# Shaping a minibinder against an actinomycete Ig-like domain

The surface this binder covers runs along an exposed strand of the target, an Ig-like domain-containing protein from Actinomycetes, and spreads onto neighbouring hydrophobic loops. The 91-residue minibinder starts with a strand and a loop along the target's strand, and its helix over the hydrophobic patch. All structures and binding outcomes here are computed by a model, not measured.

Target sequence: MNAEPAESVRETHVPTPRGTVPALPGEVTLRYADGSLLRTPVVWPEITEEQVSQGGTGVEVTGIAWQTSLPVTATVWVRVSDAVQITSLAEESVRTRAGTPPPLPPTVTATYNDGSKDSRIAVDWDPVDPESYAQPGTFPVTGTVAGTDRQALATVTVTE

Starting binder: SKKGGTYKFKVYINIGNYGNYDTGKYSKPEYEFNVTMDKDFNVTLDDIKFTGVTYKESDKKPKKVKVSKKKIKKVKKLVLKMLKKLVKKLQ

This is the structural model for those sequences.
Amino acid sequence: MNAEPAESVRETHVPTPRGTVPALPGEVTLRYADGSLLRTPVVWPEITEEQVSQGGTGVEVTGIAWQTSLPVTATVWVRVSDAVQITSLAEESVRTRAGTPPPLPPTVTATYNDGSKDSRIAVDWDPVDPESYAQPGTFPVTGTVAGTDRQALATVTVTE
Amino acid sequence: SKKGGTYKFKVYINIGNYGNYDTGKYSKPEYEFNVTMDKDFNVTLDDIKFTGVTYKESDKKPKKVKVSKKKIKKVKKLVLKMLKKLVKKLQ
């Protein structure tokens, strides 16, 4: 499939409340020169509570990802207070044609209770049943976001 | 998918670059080594080379620092643990 080595690794950005060790994603995305994308397994070093104990700090770790020797980086942004919480996630609208899997975005925008926004929040979308996009129509997809019980929502519109 | 066989690759590792931007203190040690993985997913590391620097951002220029044998051993142990986890994901 990809005989050439990957050109880049999409960055992983994970905000976390002060004092909360975040869960880092189990896969990262490789981008190839022809524009194709491949999700590939990654492992990260453990992040300690001490590393996330000071708000307003960034923690950068490197992981080891399958099928690349490029540096694989995750940046953890430690929020200034454990009281700062996500109050909403921006809803996504996605279009696809019948039979084509919807192009769900890898991130969503979160709004926090202090009014700040972060547009790089990683989303783990629930699996999409192919029958959901077999015919024209509209259906929702939900996803999990670290740091909140709220689910991300994408509304998929399927056309002929 | 392919399982087993002999693979050779390099790994670049930074085991924690963190800081407090109020104080400007950071640490960014980088290590490079070659990895060999055999057909049974046994992993062997070549000698670890320190390829980066540790610096504080409050210092206008990075300082080259010595890396202790204890630190190198700890990094090797960490990387082997990470590689074992990766192998499990591939199986």

Each round alters the baseline, meaning the best design so far, and is judged against it. Changes always refer to binder residues.

## Round 1

What does Tyr18→Ala + Val79→Leu + Lys89→Glu do to the starting design?

Predicted binding is sharply reduced, and the baseline stays. Tyr18 had rested on target Val59, while Val79 only grazed target Ile64. Lys89 lay across target Pro41 and Val43 and hydrogen-bonded to the backbone of target Gly26 and Val42. Glutamate cannot donate such bonds, but the variant has no reliable modelled pose, so the cause is uncertain.

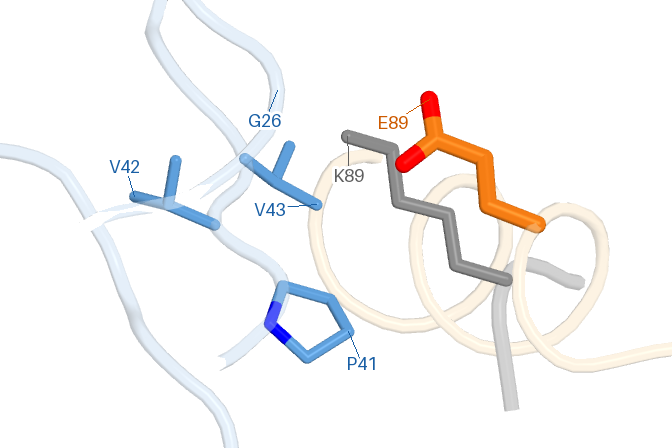
Lys89→Glu near target Gly26, Pro41, Val42 and Val43, with the old side chain gray, the new one orange and target residues blue. These views use one predicted model apiece and draw its polar contacts as dashes; the text counts only contacts that most of the models share.

## Round 2

What follows from removing two hydroxyls with Tyr12→Phe + Tyr26→Phe?

The pair is expected to help, and it becomes the baseline. Both tyrosines were largely disengaged. Phe12, on the binder's strand, now meets target Leu70 and Pro71 and makes a backbone hydrogen bond to target Thr62. Phe26, in a loop, settles against target Glu60 and Thr75. Less polar rings may be easier to bury here, though their contributions cannot be separated.

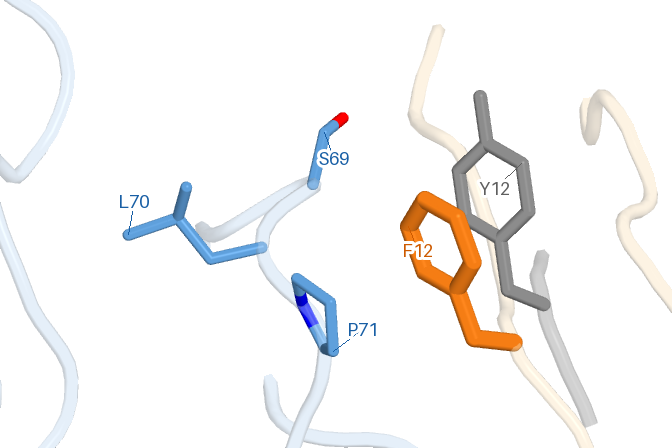
Tyr12→Phe beside target Ser69, Leu70 and Pro71.

## Round 3

How does Ile13→Leu + Phe26→Leu fare?

It is predicted to impair binding and is dropped. Position 13 skims target Thr62 with either side chain, but Leu26 loses the ring's contacts with target Glu60 and Thr75. The binder shifts, and its Lys10 gives up a backbone bond to target Ser69. Leucine may be too small to replace the ring.

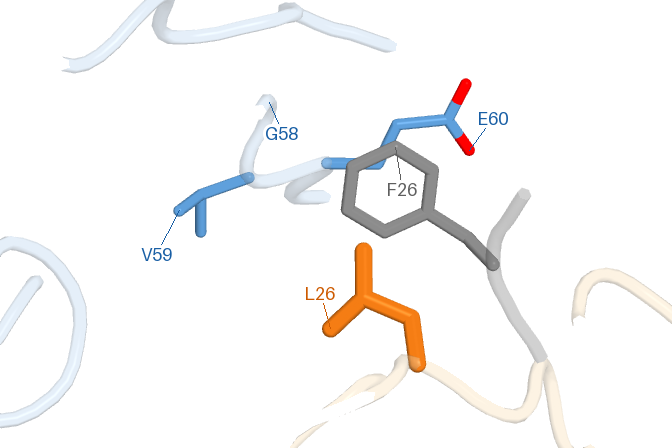
Phe26→Leu near target Gly58, Val59 and Glu60, with the old binder laid onto the new pose.

## Round 4

What happens with Phe12→Met + Tyr18→Ile + Tyr21→Met?

Predicted binding is reduced, so the baseline holds. Met12 loses hold of target Thr62, Leu70 and Pro71, and Ile18 leaves target Gln51 and Val59. Tyr21 had covered target Gly56, Thr57, Trp77 and Arg120, whereas Met21 merely brushes target Gly58. Broad rings probably span this surface better than aliphatic chains do.

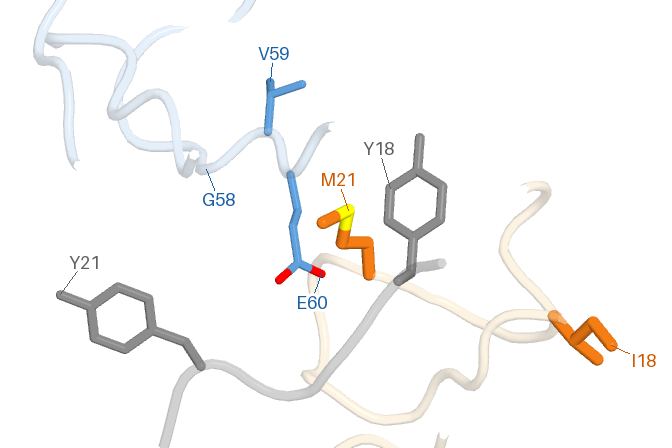
Tyr21→Met and Tyr18→Ile near target Gly58, Val59 and Glu60, with the old binder laid onto the new pose.

## Round 5

Where does Phe9→Leu + Ile13→Leu + Gly19→Tyr lead?

This set is expected to hurt badly and is discarded. Leu9 turns a glancing contact with target Ser69 into a closer one, and Leu13 stays marginal. Tyr19, however, loses the backbone-to-backbone bond that glycine made with target Gly58. Binder Tyr7, Lys10 and Phe12 also lose contacts, suggesting a loosening along the strand that a new salt bridge from binder Lys81 to target Glu46 cannot offset.

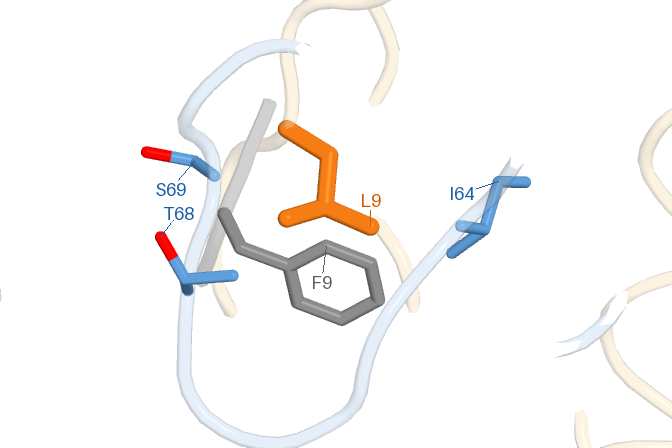
Phe9→Leu beside target Ile64, Thr68 and Ser69.

## Round 6

What is the effect of Phe26→Ser + Lys89→Tyr?

Affinity is expected to fall steeply, leaving the baseline in place. The model cannot place this variant with confidence. Serine removes the ring that covered target Glu60 and Thr75, while tyrosine puts a rigid ring where lysine reached over target Pro41 and Val43. Either could be responsible.

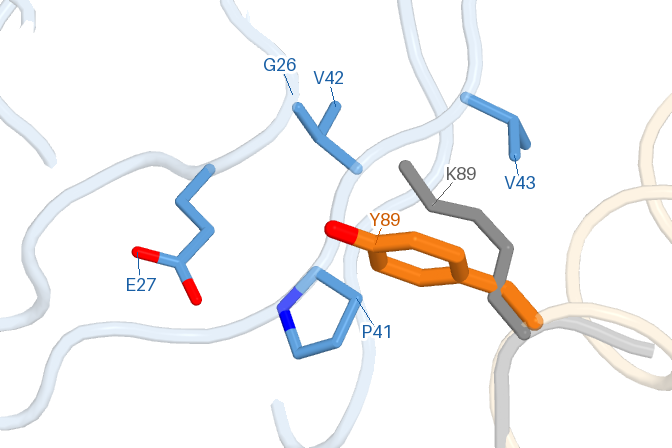
Lys89→Tyr near target Gly26, Pro41 and Val43.

## Round 7

How does the interface respond to Lys8→His + Phe9→Trp + Leu86→Tyr?

The combination is predicted to be severely damaging and is rejected. Lys8 had no lasting contact and Phe9 only faint ones, but Leu86, on the helix, nestled among target Pro41, Val43 and Trp66. A larger, more polar tyrosine might crowd that spot, although no dependable pose is available to check.

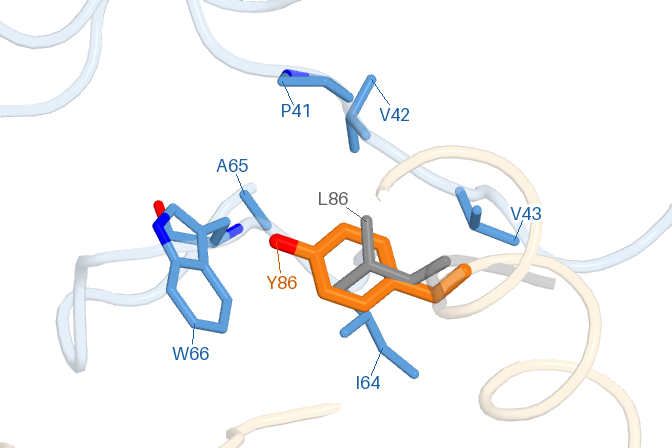
Leu86→Tyr among target Pro41, Val43, Ile64 and Trp66.

## Round 8

What comes of Lys8→Asn + Leu83→Lys?

Predicted binding drops greatly, and neither change is kept. The binder's placement becomes uncertain. Lys8 was not engaging the target, whereas the helix's Leu83 sat against target Ile64. Putting a charge against that hydrocarbon side chain is a plausible cause.

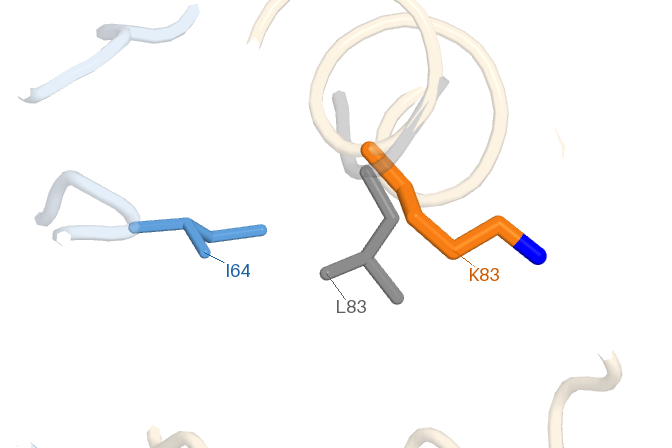
Leu83→Lys next to target Ile64.

## Round 9

What about Lys8→Arg + Gly19→Ala + Val79→Lys?

These changes are expected to reduce affinity drastically, and the baseline stands. No trustworthy pose emerges. Arg8 keeps the charge at a position without steady target contact, and Ala19 adds a methyl where the backbone bonded to target Gly58. Lys79 brings a charge near target Ile64, perhaps echoing round 8, but the earlier contacts do not settle the cause.

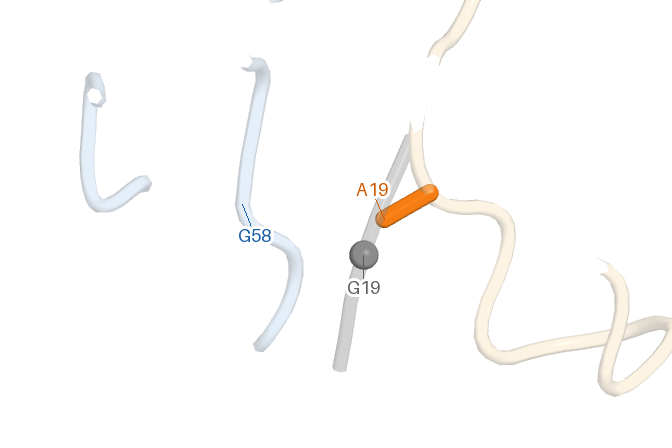
Gly19→Ala near target Gly58, with the variant laid onto the earlier design's pose.

## Round 10

How does Lys10→Phe + Met37→Leu compare?

It is predicted to impair binding heavily and is set aside. Leu37 touches target Trp66 as methionine did, but Phe10 loses lysine's backbone bond and close contact with target Ser69. The pose moves, and binder Asn14 lets go of target Thr62. A side-chain swap can apparently cost backbone bonds by repositioning the strand.

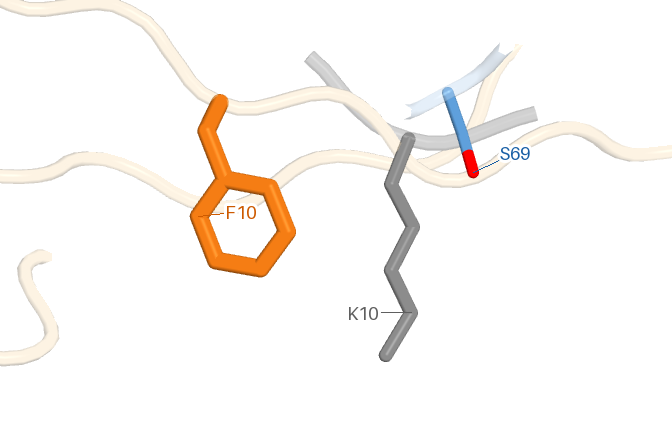
Lys10→Phe beside target Ser69, with the old binder laid onto the new pose.

## Round 11

What results from Tyr7→Ala + Leu83→Gln + Leu90→Tyr?

The set is expected to hurt and is not carried forward. Gln83 stays against target Ile64 and adds a hydrogen bond to target Trp66. Tyr90 keeps contact with that tryptophan, reaches target Pro41 and bonds to target Thr40. Ala7, though, abandons target Trp66 and Gln67, and binder residues 10 to 12 lose contacts. The strand's losses seem to outweigh the helix's gains.

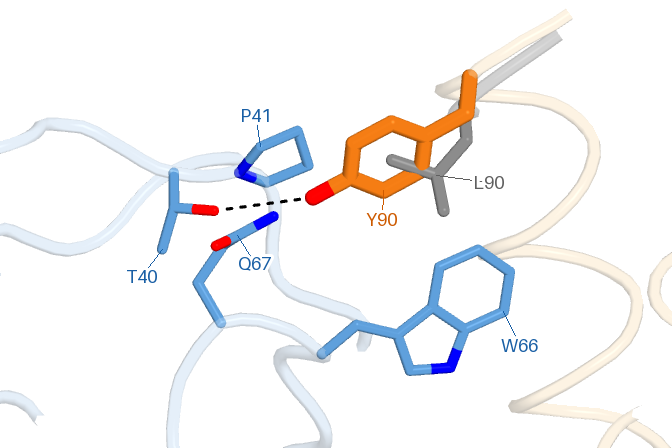
Leu90→Tyr among target Thr40, Pro41, Trp66 and Gln67.

## Round 12

What happens when Gly16→Val + Gly19→Gln replaces two loop glycines?

Predicted binding is improved, giving a new baseline. Gln19 keeps the backbone bond to target Gly58 and adds contact with target Thr57, while Val16 comes lightly against target Glu60. Binder Tyr18 loses target Gln51 and Val59, yet the added contact, and perhaps a stiffer loop, appear to compensate. Position 19 therefore need not be glycine.

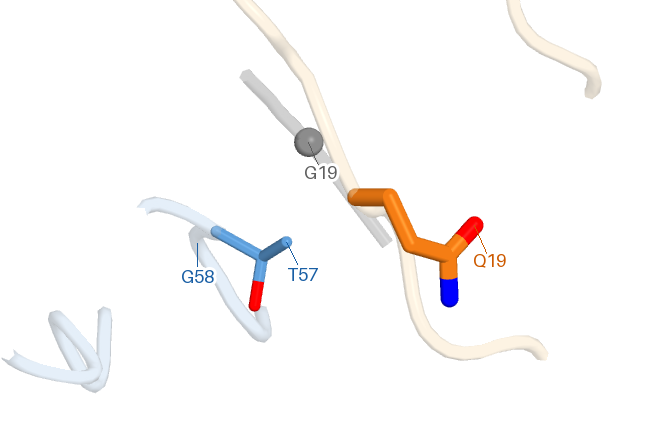
Gly19→Gln beside target Thr57 and Gly58.

## Round 13

How does the design take Phe9→Ile + Lys89→Glu?

The pair is predicted to be highly damaging, with no convincing pose, and is discarded. Phe9 had only skimmed target Ile64, Thr68 and Ser69, though it may support the binder's fold. As in round 1, Glu89 puts a negative charge where lysine bonded to the target's backbone. That recurrence makes it a suspect, but it is not tested alone.

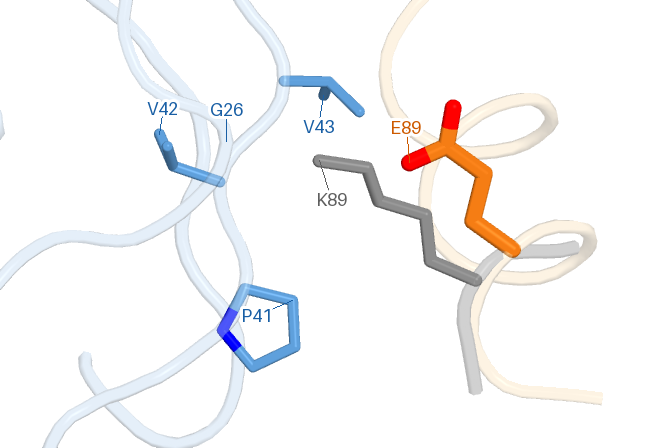
Lys89→Glu near target Gly26, Pro41, Val42 and Val43.

## Round 14

What does Asn14→Lys + Lys28→Asn + Leu90→Met do?

It is expected to reduce affinity, so the baseline remains. The salt bridge to target Glu60 passes from Lys28 to Lys14, whose backbone still bonds to target Thr62. Met90 touches target Trp66 as leucine did. With so much preserved, the contacts do not explain the decline.

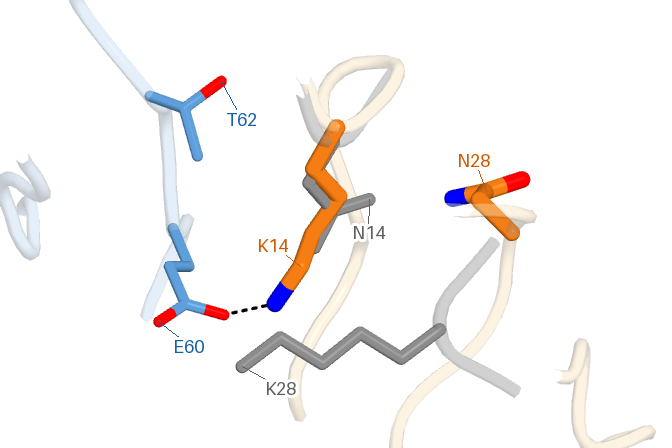
Asn14→Lys and Lys28→Asn near target Glu60 and Thr62.

## Round 15

What is the outcome of Gln19→Tyr + Met37→Ile?

Predicted binding is reduced, and both changes are dropped. Tyr19 retains the backbone bond to target Gly58 but loses target Thr57. Ile37, on an adjacent binder strand, scarcely reaches target Trp66, and binder Phe12 slips off target Leu70. A rigid ring at 19 and a shorter, branched chain at 37 may both fit less closely.

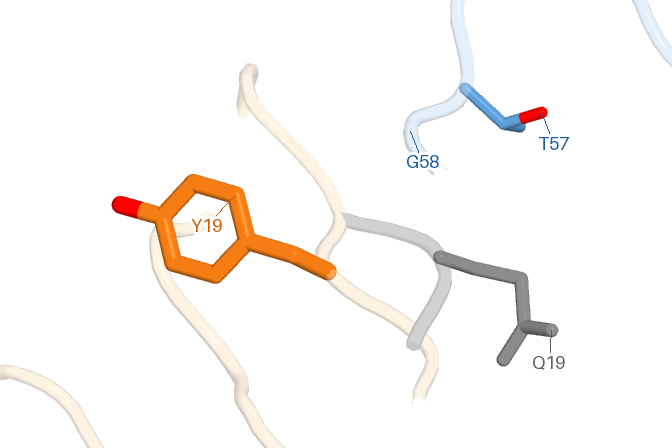
Gln19→Tyr beside target Thr57 and Gly58.

## Round 16

What follows from Gln19→Met + Glu30→Pro + Lys89→Ile?

The set is predicted to be advantageous and becomes the baseline. Met19 keeps the backbone bond to target Gly58 and lies across target Thr57, Gly58 and Trp77, a surface that probably suits a flexible, nonpolar chain. Binder Asn17 gains hydrogen bonds to target Glu60, and binder Tyr18 regains target Gln51. Pro30, like the glutamate before it, makes no lasting contact. Ile89 keeps only target Pro41, so lysine's hydrogen bonds appear dispensable in this combination.

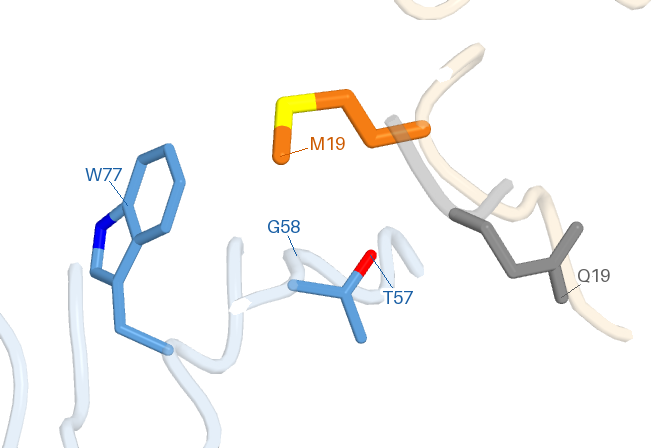
Gln19→Met beside target Thr57, Gly58 and Trp77.

## The resulting design

The round 16 design is the best overall, with a confidently modelled interface and far better predicted binding than the start. It carries Tyr12→Phe + Gly16→Val + Gly19→Met + Tyr26→Phe + Glu30→Pro + Lys89→Ile.

Final binder: SKKGGTYKFKVFINIVNYMNYDTGKFSKPPYEFNVTMDKDFNVTLDDIKFTGVTYKESDKKPKKVKVSKKKIKKVKKLVLKMLKKLVKILQ

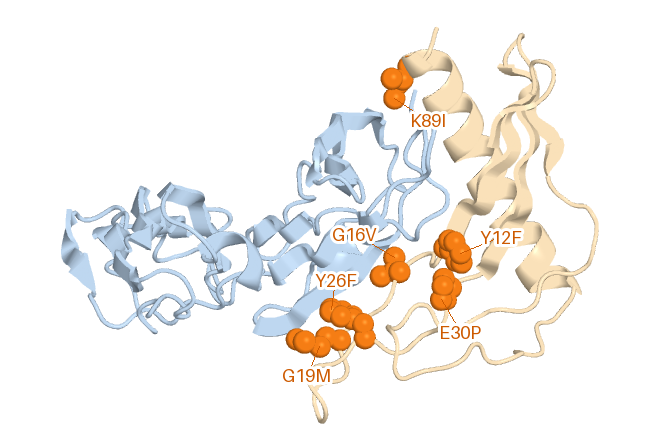
The whole final complex, with the target pale blue, the binder pale orange and side chains that differ from the start as orange spheres.

## What this target wants

Changes always came in groups, so preferences at single positions are inferences. The predictions favor a binder whose residues 10, 12, 14, 17 and 19 make backbone hydrogen bonds along the target, from Ser69 through Thr62 and Glu60 to Gly58.

Around those bonds, they favor aromatic rings on the binder: Tyr7 against target Trp66, Phe12 against target Leu70 and Pro71, Tyr18 against target Gln51 and Val59, and Phe26 against target Glu60 and Thr75. Position 19 does best with a long, flexible chain, particularly methionine reaching target Trp77.

The target's patch of Pro41, Val43, Ile64 and Trp66 is best matched by nonpolar binder residues: Met37 and the helix's Met82, Leu83, Leu86, Ile89 and Leu90.

The predictions disfavor designs that strip the binder's interface rings or replace its Phe9 or Lys10. They also argue against lysine at 79 or 83, glutamate at 89, and tyrosine at 19, 86 or 89.